The target is the pilus assembly protein PilZ from Rhizobium sp. Root1220.

Target sequence, possibly a single domain of the protein: MEARQTPRRRTFIGGKILLNGGASVFDCTVKDLSTGGARLSLDGALAVPSEFELLLSDGRMFHCAVKWRRLNTLGVSTLPKEGS

Starting nanobody (VHH), numbered sequentially like the target: QVQLQESGGGLEQAGDSLRLSCAASGLTEHGIFWGWFRQAPGKEREFVAYILVFIDHMYYTNSVKGRFTISRDNAKNTVYLQMNSLKPEDTAVYYCARSVGFGNPRVQSGYKYWGQGTQVTVSS

The predicted pose of the binder on its target:
């Protein structure tokens, strides 16, 4: 199924920001998720690199690029991994 | 050369339990995921479960959730699949797999190294 366009949905799905080849992990919460973007809540958002891999608790995986930062929030673009 | 070898497959009755093991040798790259897949006759290989190498995070396909448990022992470079409450529809060749990068852990293309497979047969 091609990714169907859905309206932006508020969600509280757990996520893991994977860094350093997967050896370093920031836990986060996905506050909003849309076809091409997400808003992530986490402690230490200012320390997250501008690109990273995001693994959701339901097994979905995204390549993310940071579009903006706040003290405890990231706005990111998302690109689903093949086969999502 | 990297090799993965499954063991523990066999013939079981419905409702029985079985534990699969998969040991890796020759790993020269960091892996991020272990996965288990299975292939029934005439069907495509399908995802069963994955586990991360560095933290305890697992995910299961819906048909095995609550019955199967994936685990690992990093010191032995080994992944396990504990299969409880077996059903005839679990009959398949089971393959372990190891990723190298950040591919999608729920699909075959997310994994670089594959075992030869071990047959699990569940009769009614």
């Amino acid at each position: 199924m091609e990714a169907r366009q859905t309206p932006r949905r508020r969600t509280f799905i757990g996520g893991k920001i994977l860094l350093n080849g997967g050896a370093s992990v920031f836990d986060c919460t996905v506050k909003d998720l849309s076809t091409g973007g997400a808003r992530l809540s986490l402690d230490g958002a200012l320390a997250v690199p501008s690109e990273f891999e995001l693994l959701l608790s339901d097994g979905r995986m995204f390549h993310c690029a940071v579009k903006w930062r706040r003290l405890n929030t990231l706005g990111v673009s998302t690109l689903p991994k093949e086969g999502s | 050369q990297v090799q993965l070898q499954e063991s523990g497959g066999g013939l079981e009755q419905a409702g029985d339990s079985l534990r699969l093991s998969c040991a890796a040798s020759g790993l020269t790259e960091h892996g991020i995921f272990w996965g288990w897949f299975r292939q029934a006759p005439g069907k495509e290989r399908e995802f069963v479960a994955y586990i991360l190498v560095f933290i305890d995070h697992m995910y299961y396909t819906n048909s095995v959730k609550g019955r199967f448990t994936i685990s690992r022992d990093n010191a032995k470079n080994t992944v396990y699949l504990q299969m409880n409450s077996l059903k005839p529809e679990d009959t398949a060749v089971y393959y372990c797999a190891r990723s190298v990068g950040f591919g999608n852990p729920r699909v075959q293309s997310g994994y670089k190294y594959w075992g030869q497979g071990t047959q699990v047969t569940v009769s009614s």

Every structure here is computed, and every binding outcome is inferred from those structures rather than measured.

## Mutant 1

R106→K, in the binder's CDR3, is predicted to be damaging. Arginine hydrogen-bonds to the backbone of target G59 and lies against G59 and R60, whereas the mutant cannot be placed reliably. Lysine keeps the charge, so arginine's reach or flat guanidinium group may be what matters. The starting design remains the parent sequence.

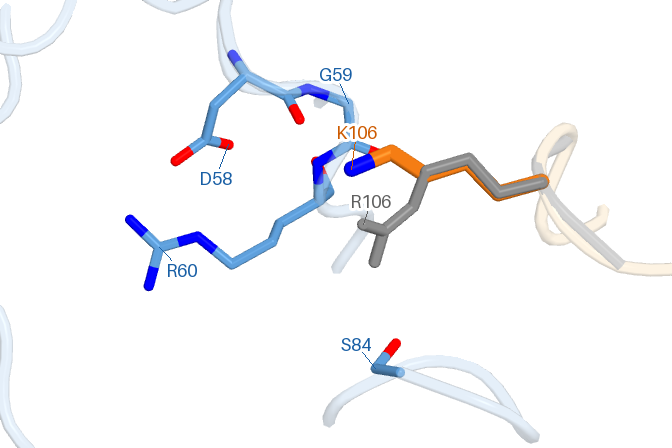
R106→K overlaid on the parent's pose near target D58, G59 and R60, with the old side chain gray, the new one orange and target residues blue. Only one of the repeated predictions is pictured each time, with dashes for its possible hydrogen bonds; only those that persist from model to model count as bonds in the text.

## Mutant 2

The CDR1 substitution I32→N is also predicted to be damaging. Isoleucine rests against G21 in a target loop, and with asparagine the binding mode becomes uncertain. An amide may be a poor replacement for that nonpolar contact. I32 stays.

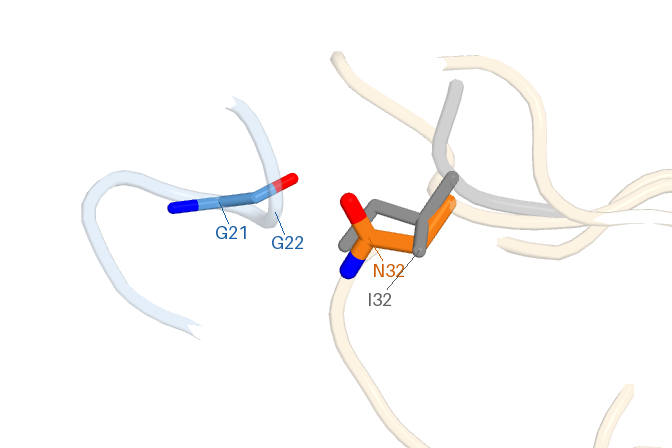
I32→N beside target G21 and G22.

## Mutant 3

L52→I, in CDR2, is predicted to be damaging and is discarded. Leucine meets L55 on a target strand, but the mutant yields no dependable complex. Both side chains have the same size and hydrophobicity, which suggests that branching closer to the backbone fits poorly here.

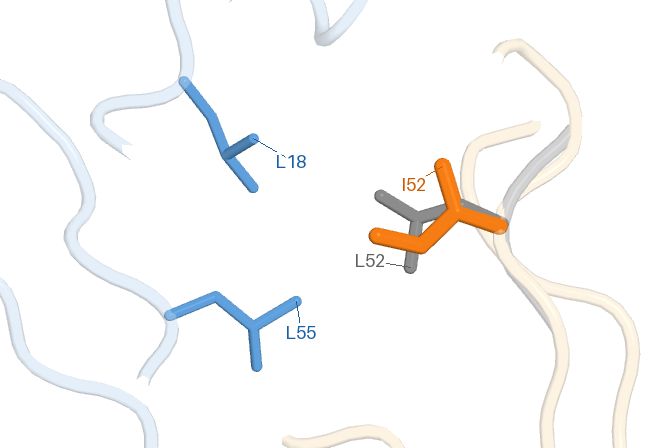
L52→I overlaid on the parent's pose near target L18 and L55.

## Mutant 4

For V107→I in CDR3, the predicted effect is advantageous. Valine contacts target G83, while the longer isoleucine lies against E82, and binder S109 gains a hydrogen bond to E82. The added methylene may seat CDR3 better along the target's C-terminal segment. I107 enters the parent sequence.

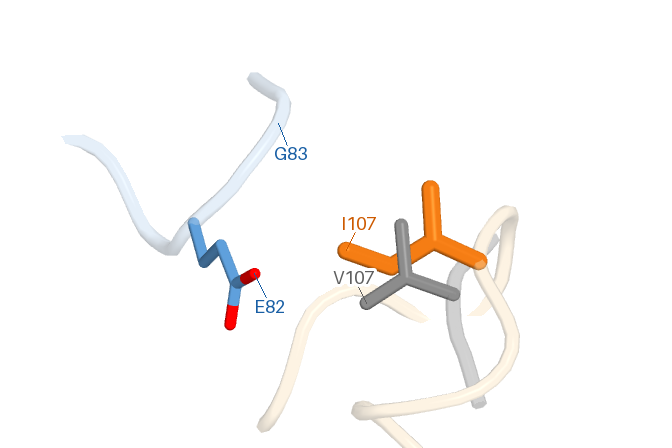
V107→I beside target E82 and G83.

## Mutant 5

Y50→N, in CDR2, is predicted to be damaging. The tyrosine ring covers target L55 and G59, and no convincing complex forms with asparagine. A short polar side chain probably leaves the hydrophobic L55 poorly covered. The parent sequence keeps Y50.

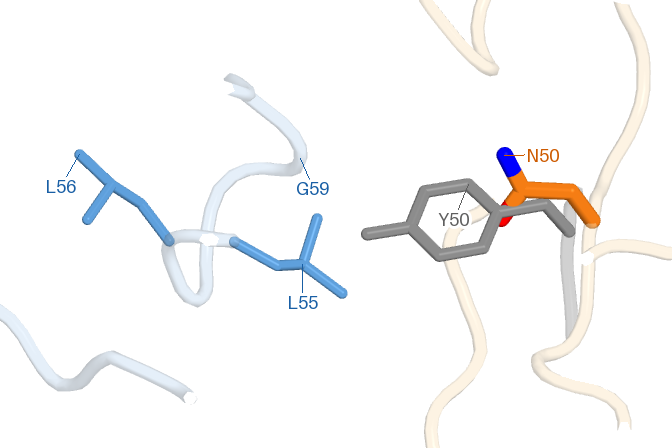
Y50→N near target L55, L56 and G59.

## Mutant 6

R106→K, now made alongside I107, is predicted to be severely damaging. In this parent, arginine still touches target G59 and hydrogen-bonds to its backbone, and lysine again leaves the placement unresolved. Positive charge alone appears insufficient in either background, and R106 is retained.

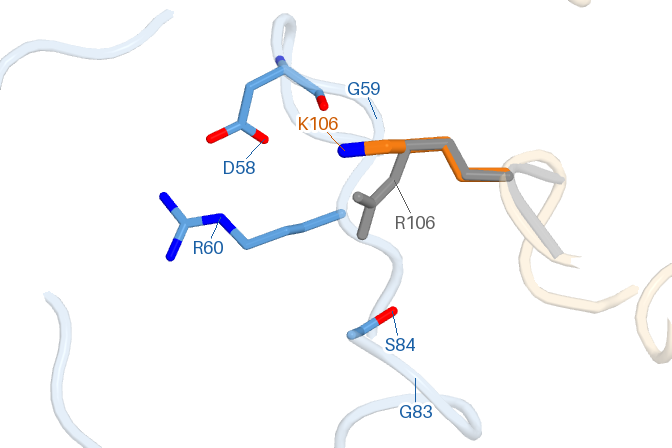
R106→K overlaid on the parent's pose near target G59, R60 and S84.

## Mutant 7

The CDR3 substitution G103→D is predicted to be tolerated, with essentially no change. Glycine only grazes target M61, and aspartate grazes M61 and K81. The position seems to have room for a side chain, but the carboxylate forms no salt bridge with the lysine. The substitution is not adopted.

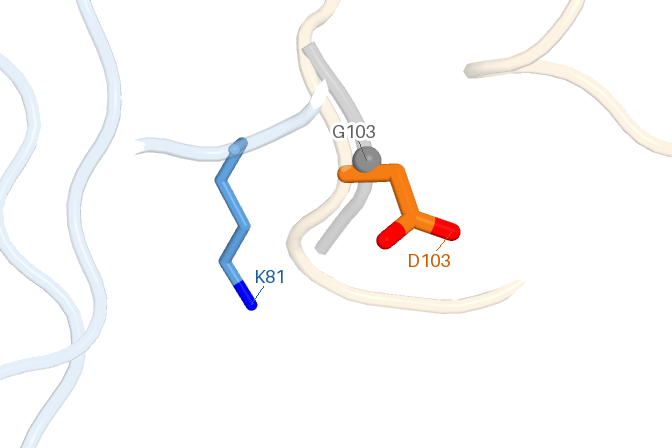
G103→D beside target K81.

## Mutant 8

A strongly damaging effect is predicted for N104→Y in CDR3. Asparagine hydrogen-bonds to target S84 and to the backbone of E82 and G83, while the tyrosine mutant has no trustworthy pose. A bulky ring probably cannot reproduce the compact amide's fit against this segment. N104 stays.

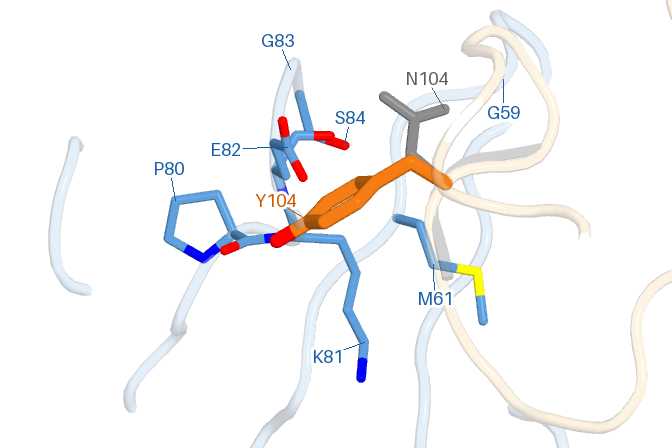
N104→Y overlaid on the parent's pose near target E82, G83 and S84.

## Mutant 9

Y59→D + R106→P + S109→Q is predicted to be highly damaging and is dropped. In the parent sequence, Y59 of CDR2 leans on target D58, R106 bonds to the target's G59 backbone, and S109 bonds to target E82. The mutant cannot be positioned reliably. Aspartate may repel D58, proline cannot donate a hydrogen bond, and glutamine may be too long, but their effects cannot be separated.

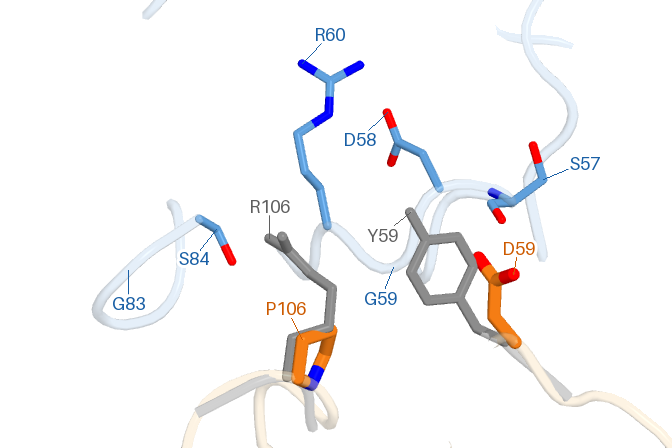
Y59→D + R106→P overlaid on the parent's pose near target D58, G59 and R60.

## Mutant 10

F54→S, in CDR2, is predicted to be advantageous. Phenylalanine sits against target G22 and A23. Serine keeps the A23 contact and adds a hydrogen bond to the G22 backbone. This glycine-rich loop offers accessible backbone and little hydrophobic surface, which may suit a small hydroxyl better than a ring. S54 is carried forward.

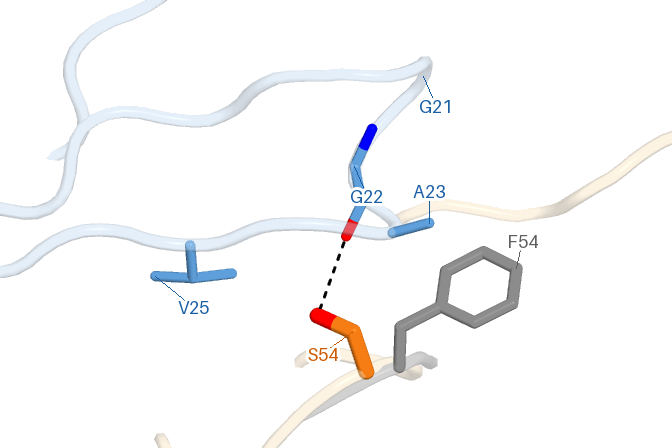
F54→S beside target G21, G22 and A23.

## Mutant 11

The combination I32→N + R106→L + I107→T is predicted to be very damaging. N32 hydrogen-bonds to the backbone of target G21, L106 touches G59 without arginine's hydrogen bond, and T107 contacts G83 in place of E82. Elsewhere, binder Y50 leaves target L55, and binder Y59 and F102 lose hydrogen bonds to target D58 and K81, respectively. These losses seem to outweigh the new bond, though no single substitution can be blamed. None is kept.

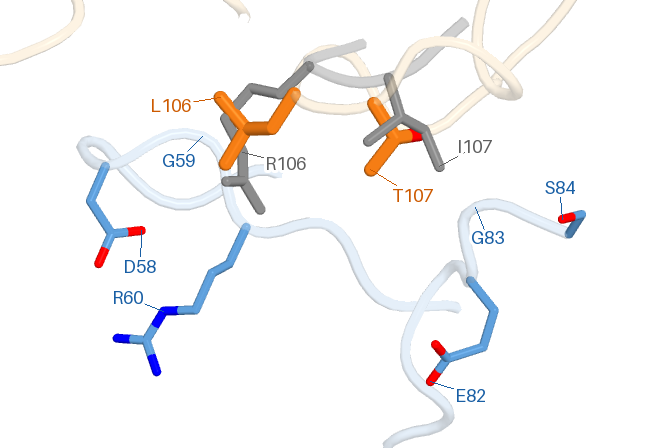
R106→L + I107→T near target G59, E82 and G83.

## Mutant 12

I55→S + Y59→Q + G103→D is predicted to be strongly advantageous, and all three substitutions join the parent sequence. In CDR2, I55 contacts target K16 and V25, whereas S55 touches A23 and hydrogen-bonds to the G22 backbone, a bond that binder S54 gives up. Q59 trades tyrosine's contact and backbone hydrogen bond at target D58 for equivalent ones at S57. D103 only skims target M61, K81 and E82.

The binder appears to settle differently: its N104 reaches target G59 and its P105 reaches L55 and G59, while I32 leaves target G21 and Y50 leaves G59. G103→D was neutral alone, which points toward the CDR2 pair without apportioning the gain.

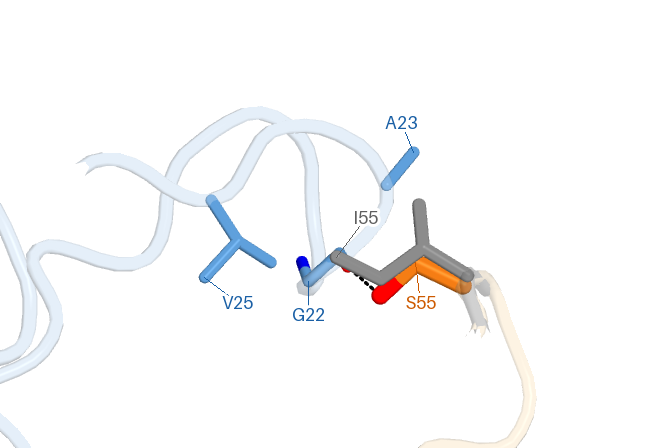
I55→S near target G22, A23 and V25, with the previous binder overlaid on the new pose.

## Mutant 13

N104→A is predicted to be severely damaging. Asparagine now lies against target G59, and trimming it to alanine leaves no credible complex. Since tyrosine also fared badly, the position probably needs the amide's particular size and polarity, perhaps partly to shape CDR3. The parent sequence is unchanged.

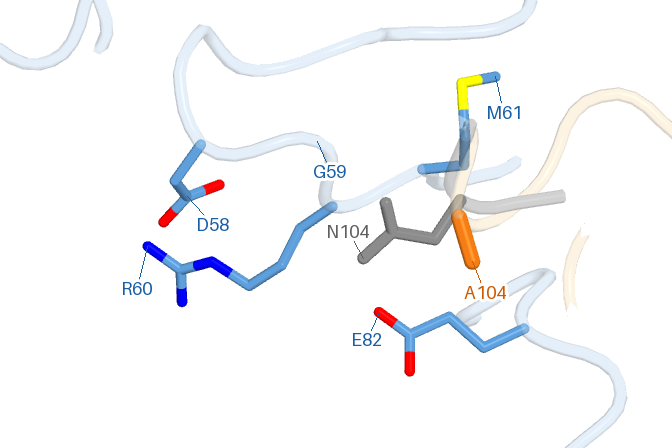
N104→A overlaid on the parent's pose near target G59, M61 and E82.

## Mutant 14

For L52→R, the predicted effect is highly damaging. Leucine contacts target L18 in this parent, and with arginine the binder's position is indeterminate. A long, charged side chain is likely a poor match for this hydrophobic strand surface. L52 is retained.

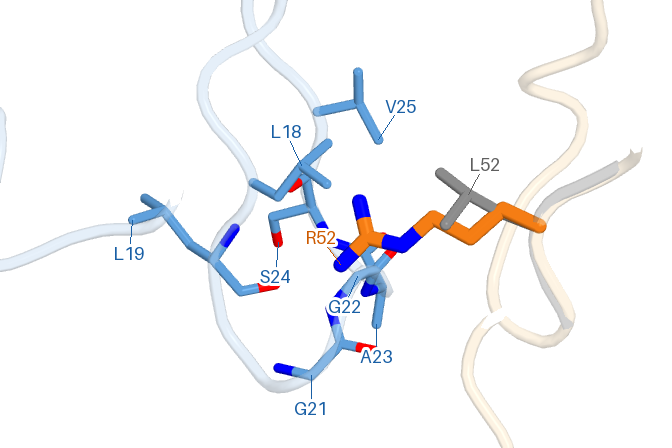
L52→R overlaid on the parent's pose near target L18, G22 and A23.

## Mutant 15

The CDR3 substitution P105→F is predicted to be strongly damaging and is set aside. Proline nestles against target L55 and G59, while the mutant has no well-defined binding mode. Phenylalanine is also nonpolar, so the likely causes are excess bulk and the loss of proline's restraint on the loop.

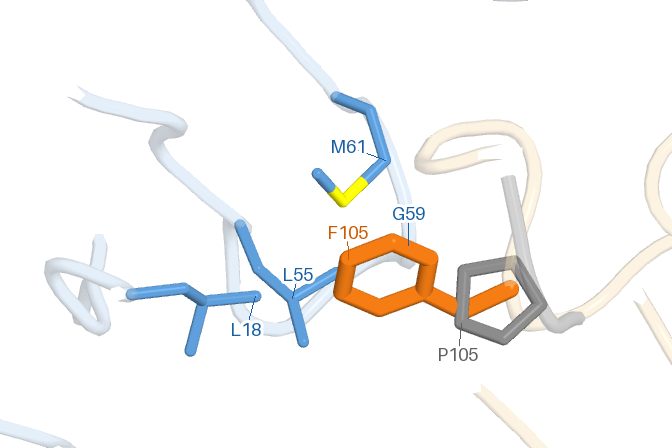
P105→F overlaid on the parent's pose near target L55, G59 and M61.

## Mutant 16

Q59→Y, which restores the starting residue, is predicted to be very damaging. Glutamine hydrogen-bonds to the backbone of target S57, whereas tyrosine merely rests on D58. Binder S54 and S55 lose target A23, and S55 loses its bond to G22. New contacts from binder H30, Y50 and L52 to target A23, G59 and L55, respectively, do not compensate. This reversion isolates Q59 as important in this background, possibly because it lets CDR2 approach the target's G22 loop. Q59 stays.

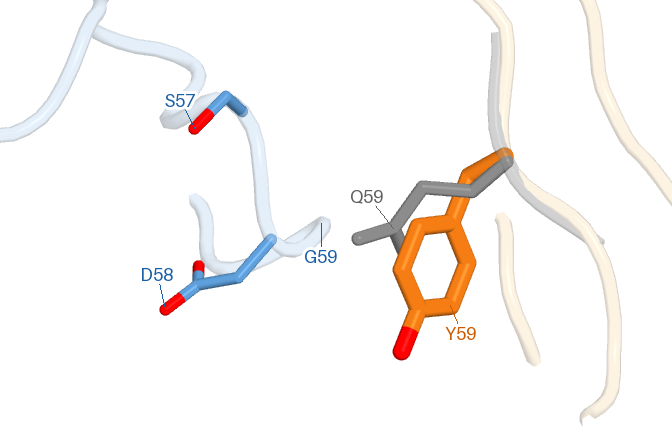
Q59→Y near target S57, D58 and G59, with the previous binder overlaid on the new pose.

## Mutant 17

A severely damaging outcome is predicted for S55→L + N104→W + R106→Y. In the parent sequence, S55 bonds to the target's G22 backbone, N104 touches target G59, and R106 lies along target D58 and G59. The mutant cannot be placed with any certainty. Bulky, less polar residues may crowd these sites, although their individual effects are unknown. All three are discarded.

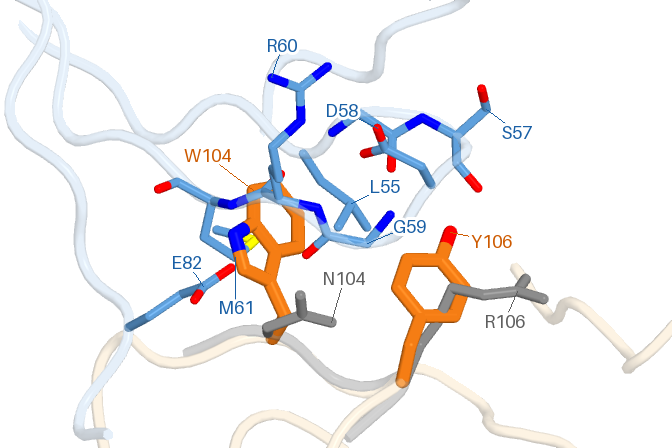
N104→W + R106→Y overlaid on the parent's pose near target D58, G59 and R60.

## Mutant 18

L52→E + S55→Y + P105→T is predicted to be highly damaging, and no reliable complex emerges. Glutamate puts a charge where leucine meets target L18, tyrosine replaces the small hydroxyl bonded to target G22, and threonine removes the rigid ring beside target L55 and G59. Any of these could contribute. The parent sequence stands.

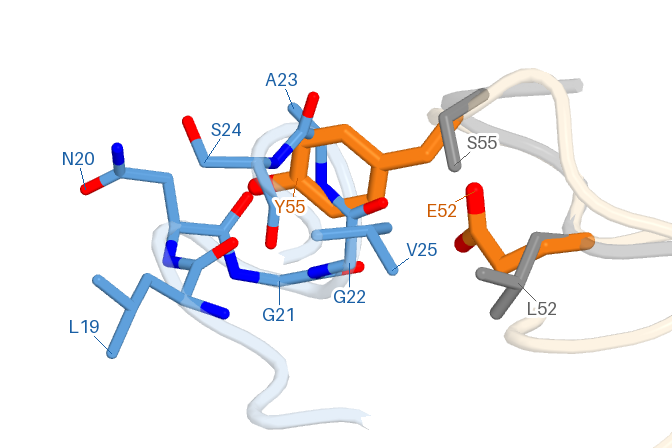
L52→E + S55→Y overlaid on the parent's pose near target G21, G22 and A23.

## Mutant 19

Y50→W is predicted to be advantageous and is adopted. Like tyrosine, tryptophan contacts target L55, and its larger ring may cover the leucine more fully, consistent with the poor result for asparagine. Elsewhere in the binder, I32 regains target G21, H57 moves from target K16 to V25, and D103 forms a hydrogen bond to the target's E82 backbone. These adjustments may share in the gain.

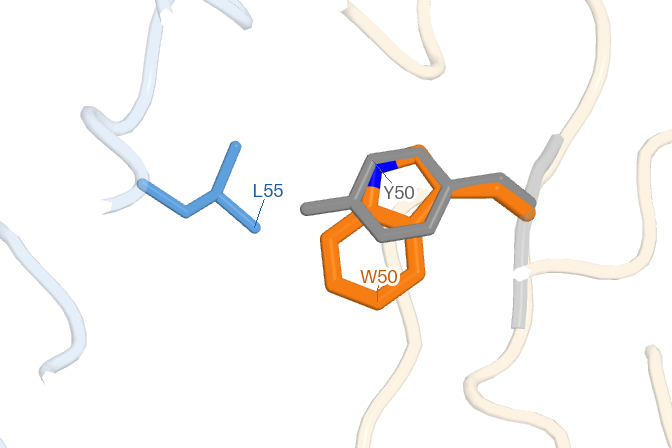
Y50→W beside target L55.

## The resulting design

Mutant 19 is the best design overall, carrying Y50→W + F54→S + I55→S + Y59→Q + G103→D + V107→I. It is predicted to bind far better than the starting nanobody, and its interface is modelled with confidence.

Final sequence: QVQLQESGGGLEQAGDSLRLSCAASGLTEHGIFWGWFRQAPGKEREFVAWILVSSDHMQYTNSVKGRFTISRDNAKNTVYLQMNSLKPEDTAVYYCARSVGFDNPRIQSGYKYWGQGTQVTVSS

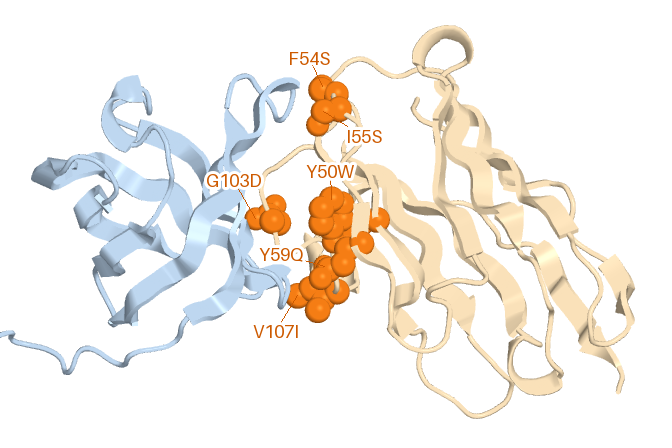
The whole final complex, with the target pale blue, the binder pale orange and side chains that differ from the start shown as orange spheres.

## What the predictions favor

The predictions favor nonpolar cover for the target's strand residues L18, L55 and M61. The binder provides a large aromatic at 50, leucine at 52 and proline at 105, together with F33 and F102, which were never varied.

Around that patch, compact polar side chains suit the target's exposed backbone. Serines at binder positions 54 and 55 lie against target A23, with S55 bonding to G22, and glutamine at 59 bonds to target S57. Binder N104 links the backbones of target G59 and G83, while R106 lies along D58 and G59. At the edges, the binder's I32 meets target G21, I107 meets G83, and D103 and S109 hydrogen-bond to E82, although aspartate at 103 showed no benefit alone.

The predictions disfavor asparagine at binder positions 32 and 50, charge at 52, rings at 54 and 59, and either enlarging or trimming N104. An aromatic in place of P105 is also unfavorable. Even the conservative L52→I and R106→K are predicted to be damaging, so side-chain shape appears to matter here as well as chemical class.